Researcher: The target is a bacterial RNA pyrophosphohydrolase, with this sequence: MSIDLKEKKYRKCVGIMILNQEKKILVGKRIDHPSGFWQMPQGGIDNNEEPEEAVWREMKEEIGTNKAKLIKVSEQWISYDIPQKTLNTLPWGKKYIGQTQKWFAFKFTGDNKDIDVGTKNPEFSEWKWAEMSTMVDNIVPFKRDVYSKILKEFKDIF

The starting nanobody is: QVQLVESGGGLVQPGGSLRLSCAASGFSFIKATMNWYRQVPGQGLEWVTSIESDGDTYYADSVKGRFTVSRDNPKSTVSLQMNSLKPEDTGVYYCMAIPDIFDGFFHWGQGTQVTVSS

Backbone model:
Amino acid sequence: MSIDLKEKKYRKCVGIMILNQEKKILVGKRIDHPSGFWQMPQGGIDNNEEPEEAVWREMKEEIGTNKAKLIKVSEQWISYDIPQKTLNTLPWGKKYIGQTQKWFAFKFTGDNKDIDVGTKNPEFSEWKWAEMSTMVDNIVPFKRDVYSKILKEFKDIF
Amino acid sequence: QVQLVESGGGLVQPGGSLRLSCAASGFSFIKATMNWYRQVPGQGLEWVTSIESDGDTYYADSVKGRFTVSRDNPKSTVSLQMNSLKPEDTGVYYCMAIPDIFDGFFHWGQGTQVTVSS
């Protein structure tokens, strides 16, 4: 049974940029990455869920706290494709060809002790406050263009 | 640390059955795409079957109707029921996990030998 190749779909997701008082960005180290890249929290939007609902749920799920104040929401959805290497190893038709993400920037209003990446289904082994200048270099290479777009979109809050 | 441990391989006569199992740890199993591959003697690595996080399944033409993949999310286990086995099914079967297909990282198990022979 073949999948209709004209039906291409991007999974809808939210991205979370959290800034501390020093304008450093919260990043986590993916537990499933062999090279130890550092990533801002992100996650899928559930069926019948608005991006604004999803972002608070994902924040709690990934870093264990929602003590944050919204500063800015990206004007556009920022998209990227599944890496070609992944597509080549999955020879059936794909339900999704990539992700499309609405990004939300927050000011952190908690204490560092409120951040807990050891959640029920953890995605990060560690977390830190990262300098904006290191973000593109420290993300997995295929996401560097997306991270550049995110940082450009939120340039005015720095 | 990501771990995938296959079991259930062995020697079986043509027409017989085996059930392979793969126990997974070190990642969010419920979000992962789980896969079976095999290394057949004299051939390259061959995709056999996949099961997505939502339970959708896909099969190589050579195994459709004979093999059934399933997952048990509470136990973080993927299984492969292999029926009507043929000598050409002989090979090392590998469990492969893609914890998040949007990030392109793959993890492989050590493999389990399946031998179909008179």
């Amino acid at each position: 049974m073949s999948i209709d190749l004209k039906e291409k779909k991007y999974r809808k997701c939210v991205g979370i940029m959290i800034l501390n008082q020093e304008k450093k960005i919260l990043v986590g180290k993916r537990i499933d990455h062999p090279s130890g890249f550092w990533q801002m929290p992100q996650g899928g939007i559930d069926n019948n869920e608005e991006p604004e609902e999803a972002v608070w749920r994902e924040m709690k799920e990934e870093i264990g706290t929602n003590k944050a104040k919204l500063i800015k929401v990206s004007e556009q959805w920022i998209s990227y494709d599944i890496p070609q290497k992944t597509l080549n190893t999955l020879p059936w038709g794909k339900k999704y060809i990539g992700q499309t993400q609405k990004w939300f920037a927050f000011k952190f209003t908690g204490d560092n002790k409120d951040i807990d990446v050891g959640t029920k289904n953890p995605e990060f082994s560690e977390w830190k406050w990262a300098e904006m200048s290191t973000m593109v270099d420290n993300i997995v290479p295929f996401k560097r263009d997306v991270y550049s777009k995110i940082l450009k979109e939120f340039k005015d809050i720095f | 640390q990501v771990q995938l441990v296959e079991s259930g391989g062995g020697l079986v006569q043509p027409g017989g059955s085996l059930r392979l199992s793969c126990a997974a740890s070190g990642f969010s199993f419920i979000k992962a795409t789980m896969n079976w591959y095999r290394q057949v003697p004299g051939q390259g690595l061959e995709w056999v079957t996949s099961i997505e996080s939502d339970g959708d399944t896909y099969y190589a033409d050579s195994v459709k109707g004979r093999f059934t993949v399933s997952r048990d999310n509470p136990k973080s286990t993927v299984s492969l029921q292999m029926n009507s086995l043929k000598p050409e099914d002989t090979g090392v079967y590998y469990c492969m996990a893609i914890p998040d297909i949007f990030d392109g990282f793959f993890h492989w198990g050590q493999g389990t030998q399946v031998t179909v022979s008179s």

Modeller: The structures and binding effects that follow all come from computation, with no experiment behind them.

Researcher: Numbering each chain sequentially, what comes of the first trial, D to E at position 103 and F to I at position 106, in the binder's CDR3?

Modeller: It outperforms the start in silico and becomes the incumbent. The longer E103 keeps the salt bridges to target R30 and K143, while adding packing against target R30 and H33 and a hydrogen bond to H33. I106 retains target T89 but gives up K85 and T86. Extra reach at 103 may help, though the substitutions arrive together.

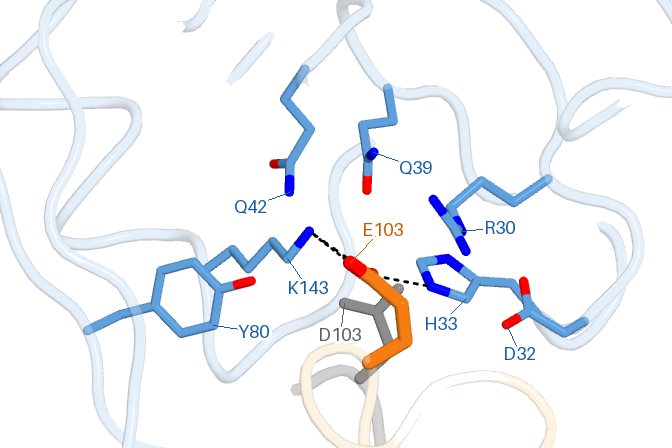
D to E at position 103 near target R30, H33 and K143, with the old side chain gray, the new one orange and target residues blue. In every panel, a dashed line is a polar contact in that particular model; only those that persist from model to model count as bonds in the text.

Researcher: What about T to P at position 33, in CDR1, with F to L at position 102, in CDR3?

Modeller: Predicted binding is greatly reduced. Binder 33 loses its faint contact with target L90 and W92. L102 picks up target F142 but lacks the phenylalanine's contacts with R11 and Y96 and its backbone hydrogen bond to Y80. Binder W47 and S50 also leave target W92. Either the rigid proline or the missing ring could be responsible.

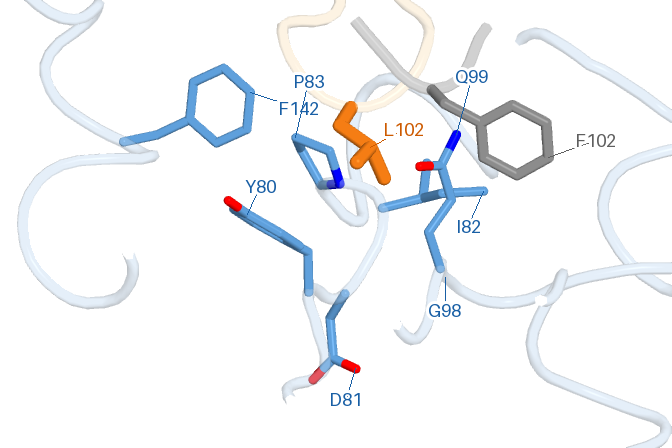
F to L at position 102, among target Y80, I82, Q99 and F142.

Researcher: And G to L at position 26, in CDR1, with I to H at position 106?

Modeller: The pair is predicted to bind worse. Binder 26 only grazes target I31 either way, but the more polar H106 loses the packing against target T89. Binder E103 and G104 also lose hydrogen bonds to target H33 and T86, suggesting that CDR3 sits less well.

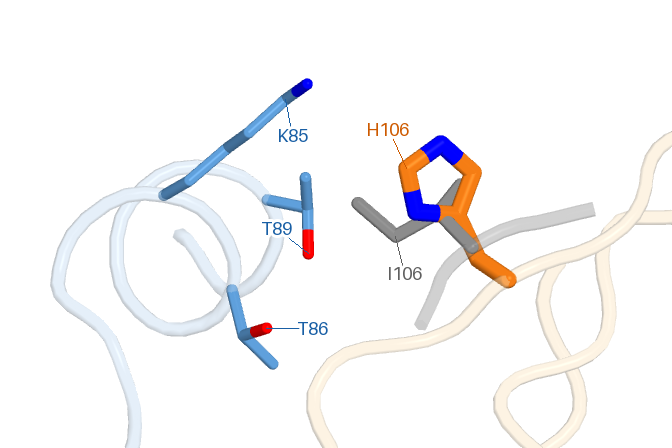
I to H at position 106, beside target K85, T86 and T89.

Researcher: How does T to I at position 33 fare alone?

Modeller: It gives a predicted gain and is carried forward. Threonine only brushes target L90 and W92, whereas isoleucine packs against L90. A larger, nonpolar side chain seems to suit this hydrophobic patch.

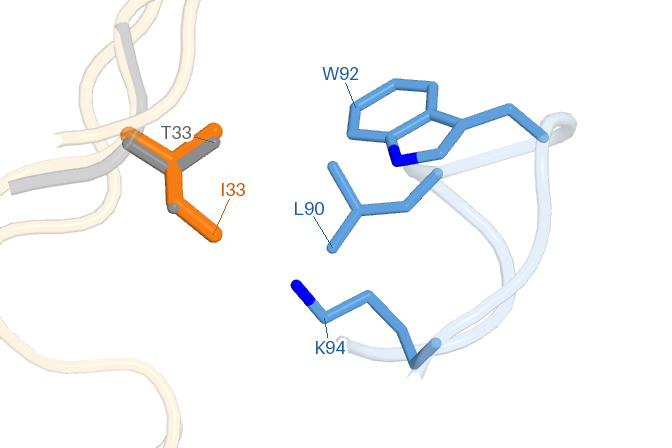
T to I at position 33, near target L90 and W92.

Researcher: Suppose the binder reverts from E to D at position 103?

Modeller: That underperforms the incumbent in silico. Both salt bridges survive, but the hydrogen bond to target H33 and the packing against R30 go. The shorter acid also lies near target D32, a like charge, so having the right charge appears insufficient.

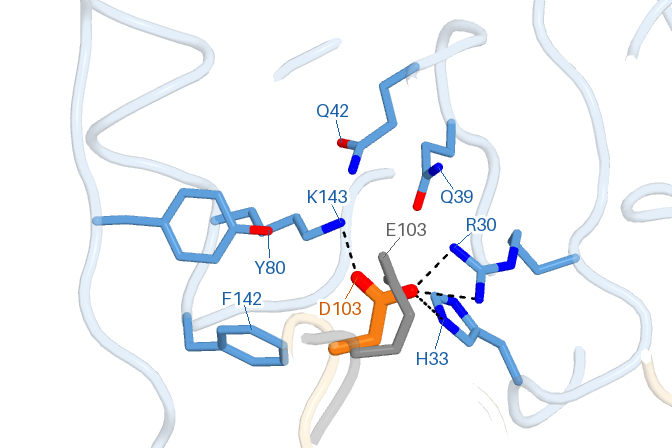
E to D at position 103, with target R30, H33 and K143.

Researcher: What does F to W at position 27, in CDR1, do?

Modeller: Predicted binding is essentially unchanged, so the incumbent stays. Either ring just skims target I31, leaving the extra bulk little to engage.

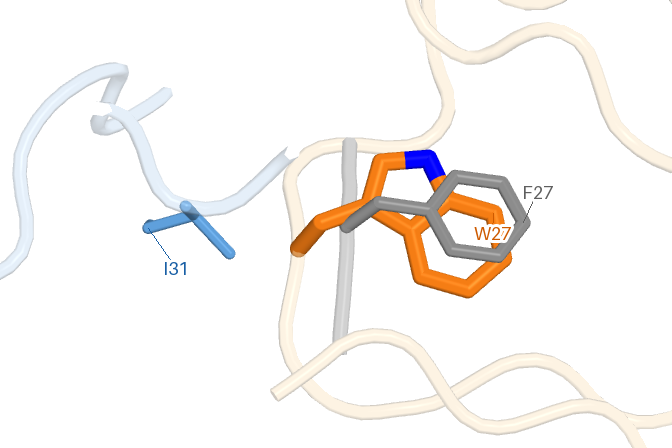
F to W at position 27, beside target I31.

Researcher: Next, E to L at position 103 with F to L at position 105, both in CDR3?

Modeller: The result is a large predicted loss. L103 still lies against target R30 and H33, but cannot form the salt bridges or hydrogen bond. L105 keeps target H33 while losing P34 and V140. Both the missing charge and the missing ring plausibly cost something.

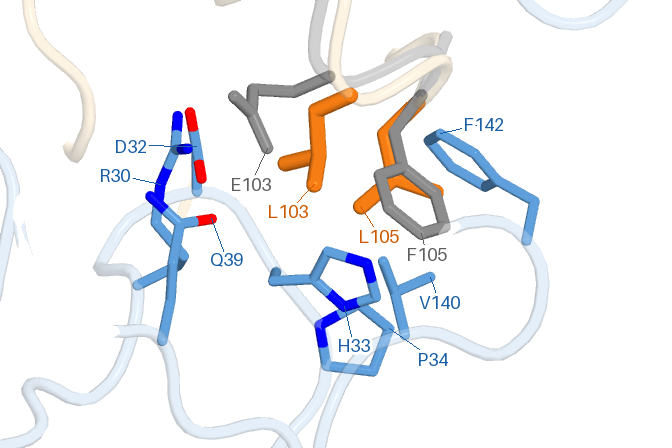
E to L at position 103 and F to L at position 105, near target R30, H33, P34 and V140.

Researcher: What happens with F to Y at position 27 and D to S at position 100, in CDR3?

Modeller: Together they are predicted to impair binding severely. Y27 gains contact with target D32. S100 sheds the aspartate's unfavorable closeness to D32, but also its salt bridge to target R30, and binder I98 and G104 lose target T86. The lost bridge is a likely cause, though it is not isolated.

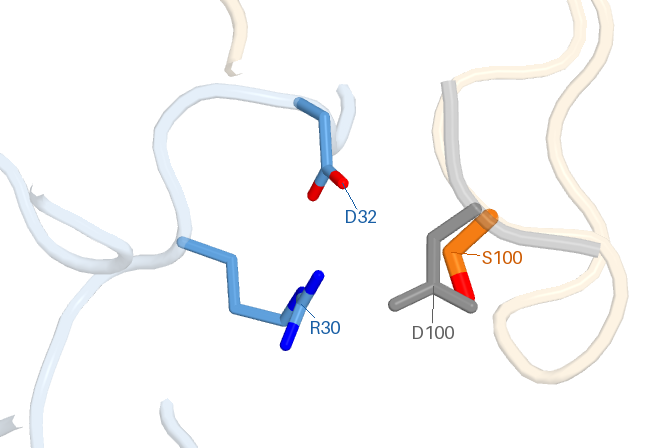
D to S at position 100, beside target R30 and D32.

Researcher: And F to R at position 105?

Modeller: Predicted binding is reduced. Arginine still meets target H33 and P34 but loses V140, and binder E103 parts from H33. A flexible, charged chain probably covers this largely nonpolar surface less well than a ring.

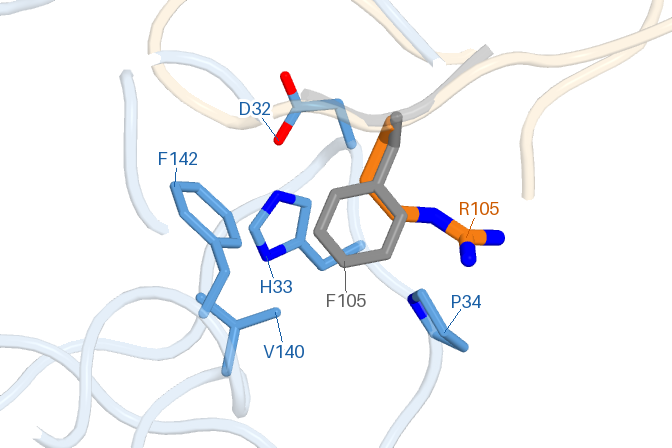
F to R at position 105, near target H33, P34 and V140.

Researcher: How about I to L at position 101, in CDR3, with F to Y at position 105?

Modeller: This design is predicted to bind better and takes over as incumbent. L101 packs against target I82 as isoleucine does, and Y105 keeps the phenylalanine's partners, target H33, P34 and V140. The contacts do not explain the gain.

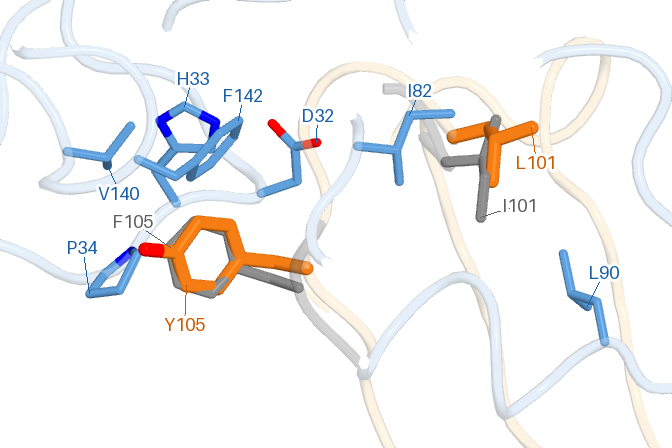
I to L at position 101 and F to Y at position 105, with target I82, H33, P34 and V140.

Researcher: In this background, what does E to D at position 103 do?

Modeller: It brings a predicted loss. Here glutamate hydrogen-bonds to target Q42 as well as H33. Aspartate loses both bonds and the salt bridge to target K143, keeping the one to R30, consistent with its shorter reach.

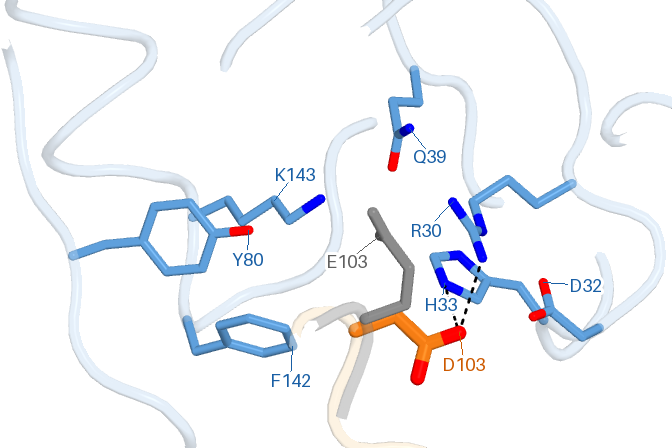
E to D at position 103, among target R30, H33 and K143.

Researcher: What about E to V at position 52, in CDR2, with G to A at position 104, in CDR3?

Modeller: Predicted binding is improved, and both are kept. Binder 52 still packs against target W92, now with a nonpolar side chain. A104 preserves the backbone hydrogen bond to target T86, and its methyl adds contact with P83 and F142. Either could contribute, since both put nonpolar atoms against nonpolar surface.

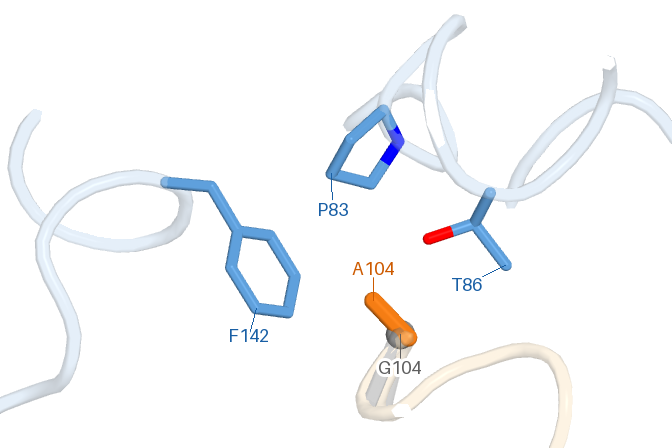
G to A at position 104, near target P83, T86 and F142.

Researcher: With those in place, how does E to D at position 103 compare?

Modeller: It again underperforms in silico. Aspartate holds both salt bridges, but its hydrogen bond to target H33 now involves the backbone, and the one to Q42 is gone. Glutamate's length seems to satisfy more partners at once.

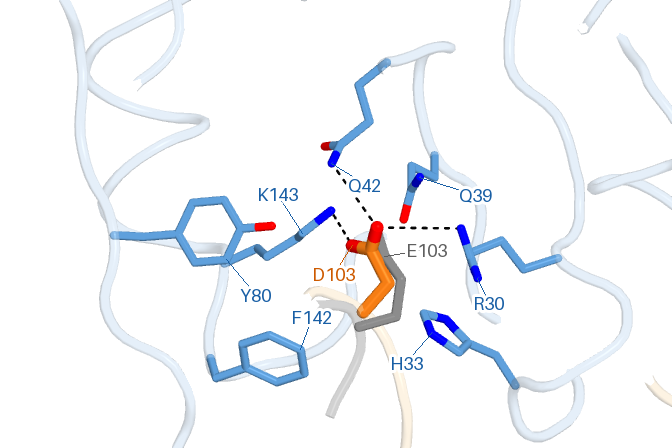
E to D at position 103, with target R30, H33, Q42 and K143.

Researcher: And M to Y at position 96, at the base of CDR3?

Modeller: The substitution is predicted to bind far worse. Methionine scarcely meets target T89, while tyrosine packs against it and hydrogen-bonds to its side chain and backbone. However, binder E103 loses target H33 and Q42. The bulky ring may displace the loop, costing more than it adds.

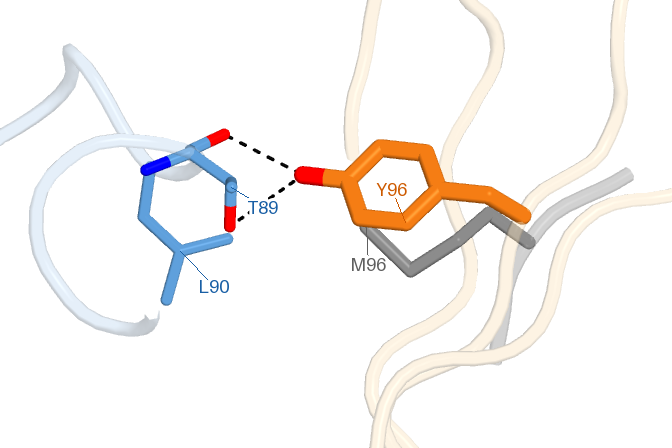
M to Y at position 96, beside target T89 and L90.

Researcher: What follows from S to D at position 28, in CDR1, and Y to F at position 58, in CDR2?

Modeller: Predicted binding is about level, and neither is adopted. Binder 28 stays marginal, near target N121. F58 lies against target W92 as tyrosine does, suggesting that the hydroxyl adds little.

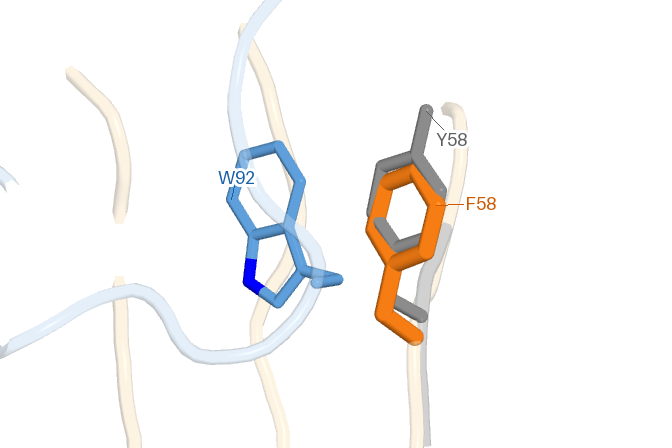
Y to F at position 58, beside target W92.

Researcher: And N to D at position 35, in CDR1, with M to D at position 96?

Modeller: Predicted binding is sharply reduced. The original residues lightly touch target L90 and T89, respectively. The variant cannot be placed reliably on the target, so its contacts are unknown. Two acids beside this uncharged patch may be costly to bury.

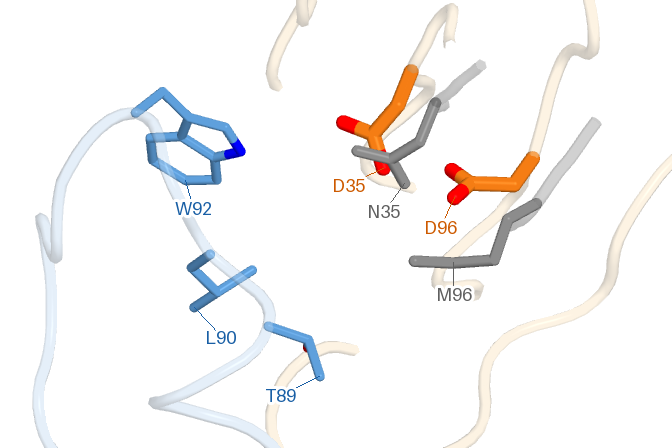
N to D at position 35 and M to D at position 96, with target T89, L90 and W92.

Researcher: Which design comes out best overall?

Modeller: The one carrying I33, V52, L101, E103, A104, Y105 and I106. It is predicted to bind far better than the start, with a confidently modelled interface: QVQLVESGGGLVQPGGSLRLSCAASGFSFIKAIMNWYRQVPGQGLEWVTSIVSDGDTYYADSVKGRFTVSRDNPKSTVSLQMNSLKPEDTGVYYCMAIPDLFEAYIHWGQGTQVTVSS

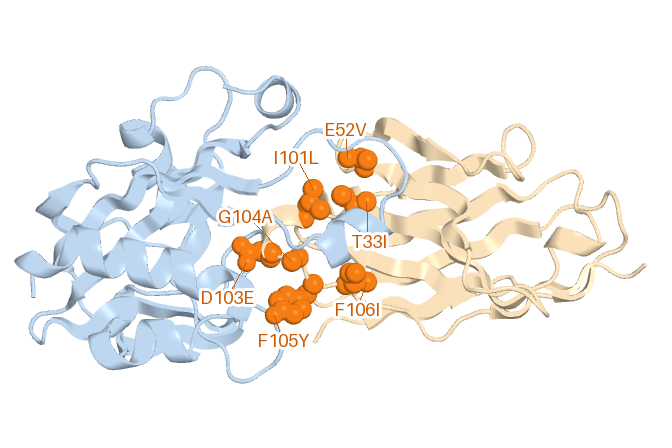
The final complex, with the target pale blue, the binder pale orange and side chains that differ from the start as orange spheres.

Researcher: So what does this target want from a binder?

Modeller: The predictions favor a CDR3 combining acids with close packing. The clearest preference is glutamate at 103, reaching target R30, K143, H33 and Q42, while binder D100 also pairs with R30. The favored design has aromatic rings at 102, against target I82 and Y96, and at 105, against target H33, P34 and V140, with a small alanine between them at 104.

Around target L90 and W92, the predictions favor nonpolar contact from binder I33, supported by W47, V52, I98 and a ring at 58. Binder L101 and I106 cover target I82 and T89.

They disfavor shortening the acid at 103, arginine at 105 and tyrosine at 96. Removing the acid at 100 or 103, losing the ring at 102, proline at 33, histidine at 106 and acids at 35 and 96 also look risky, though each appears only in a paired substitution.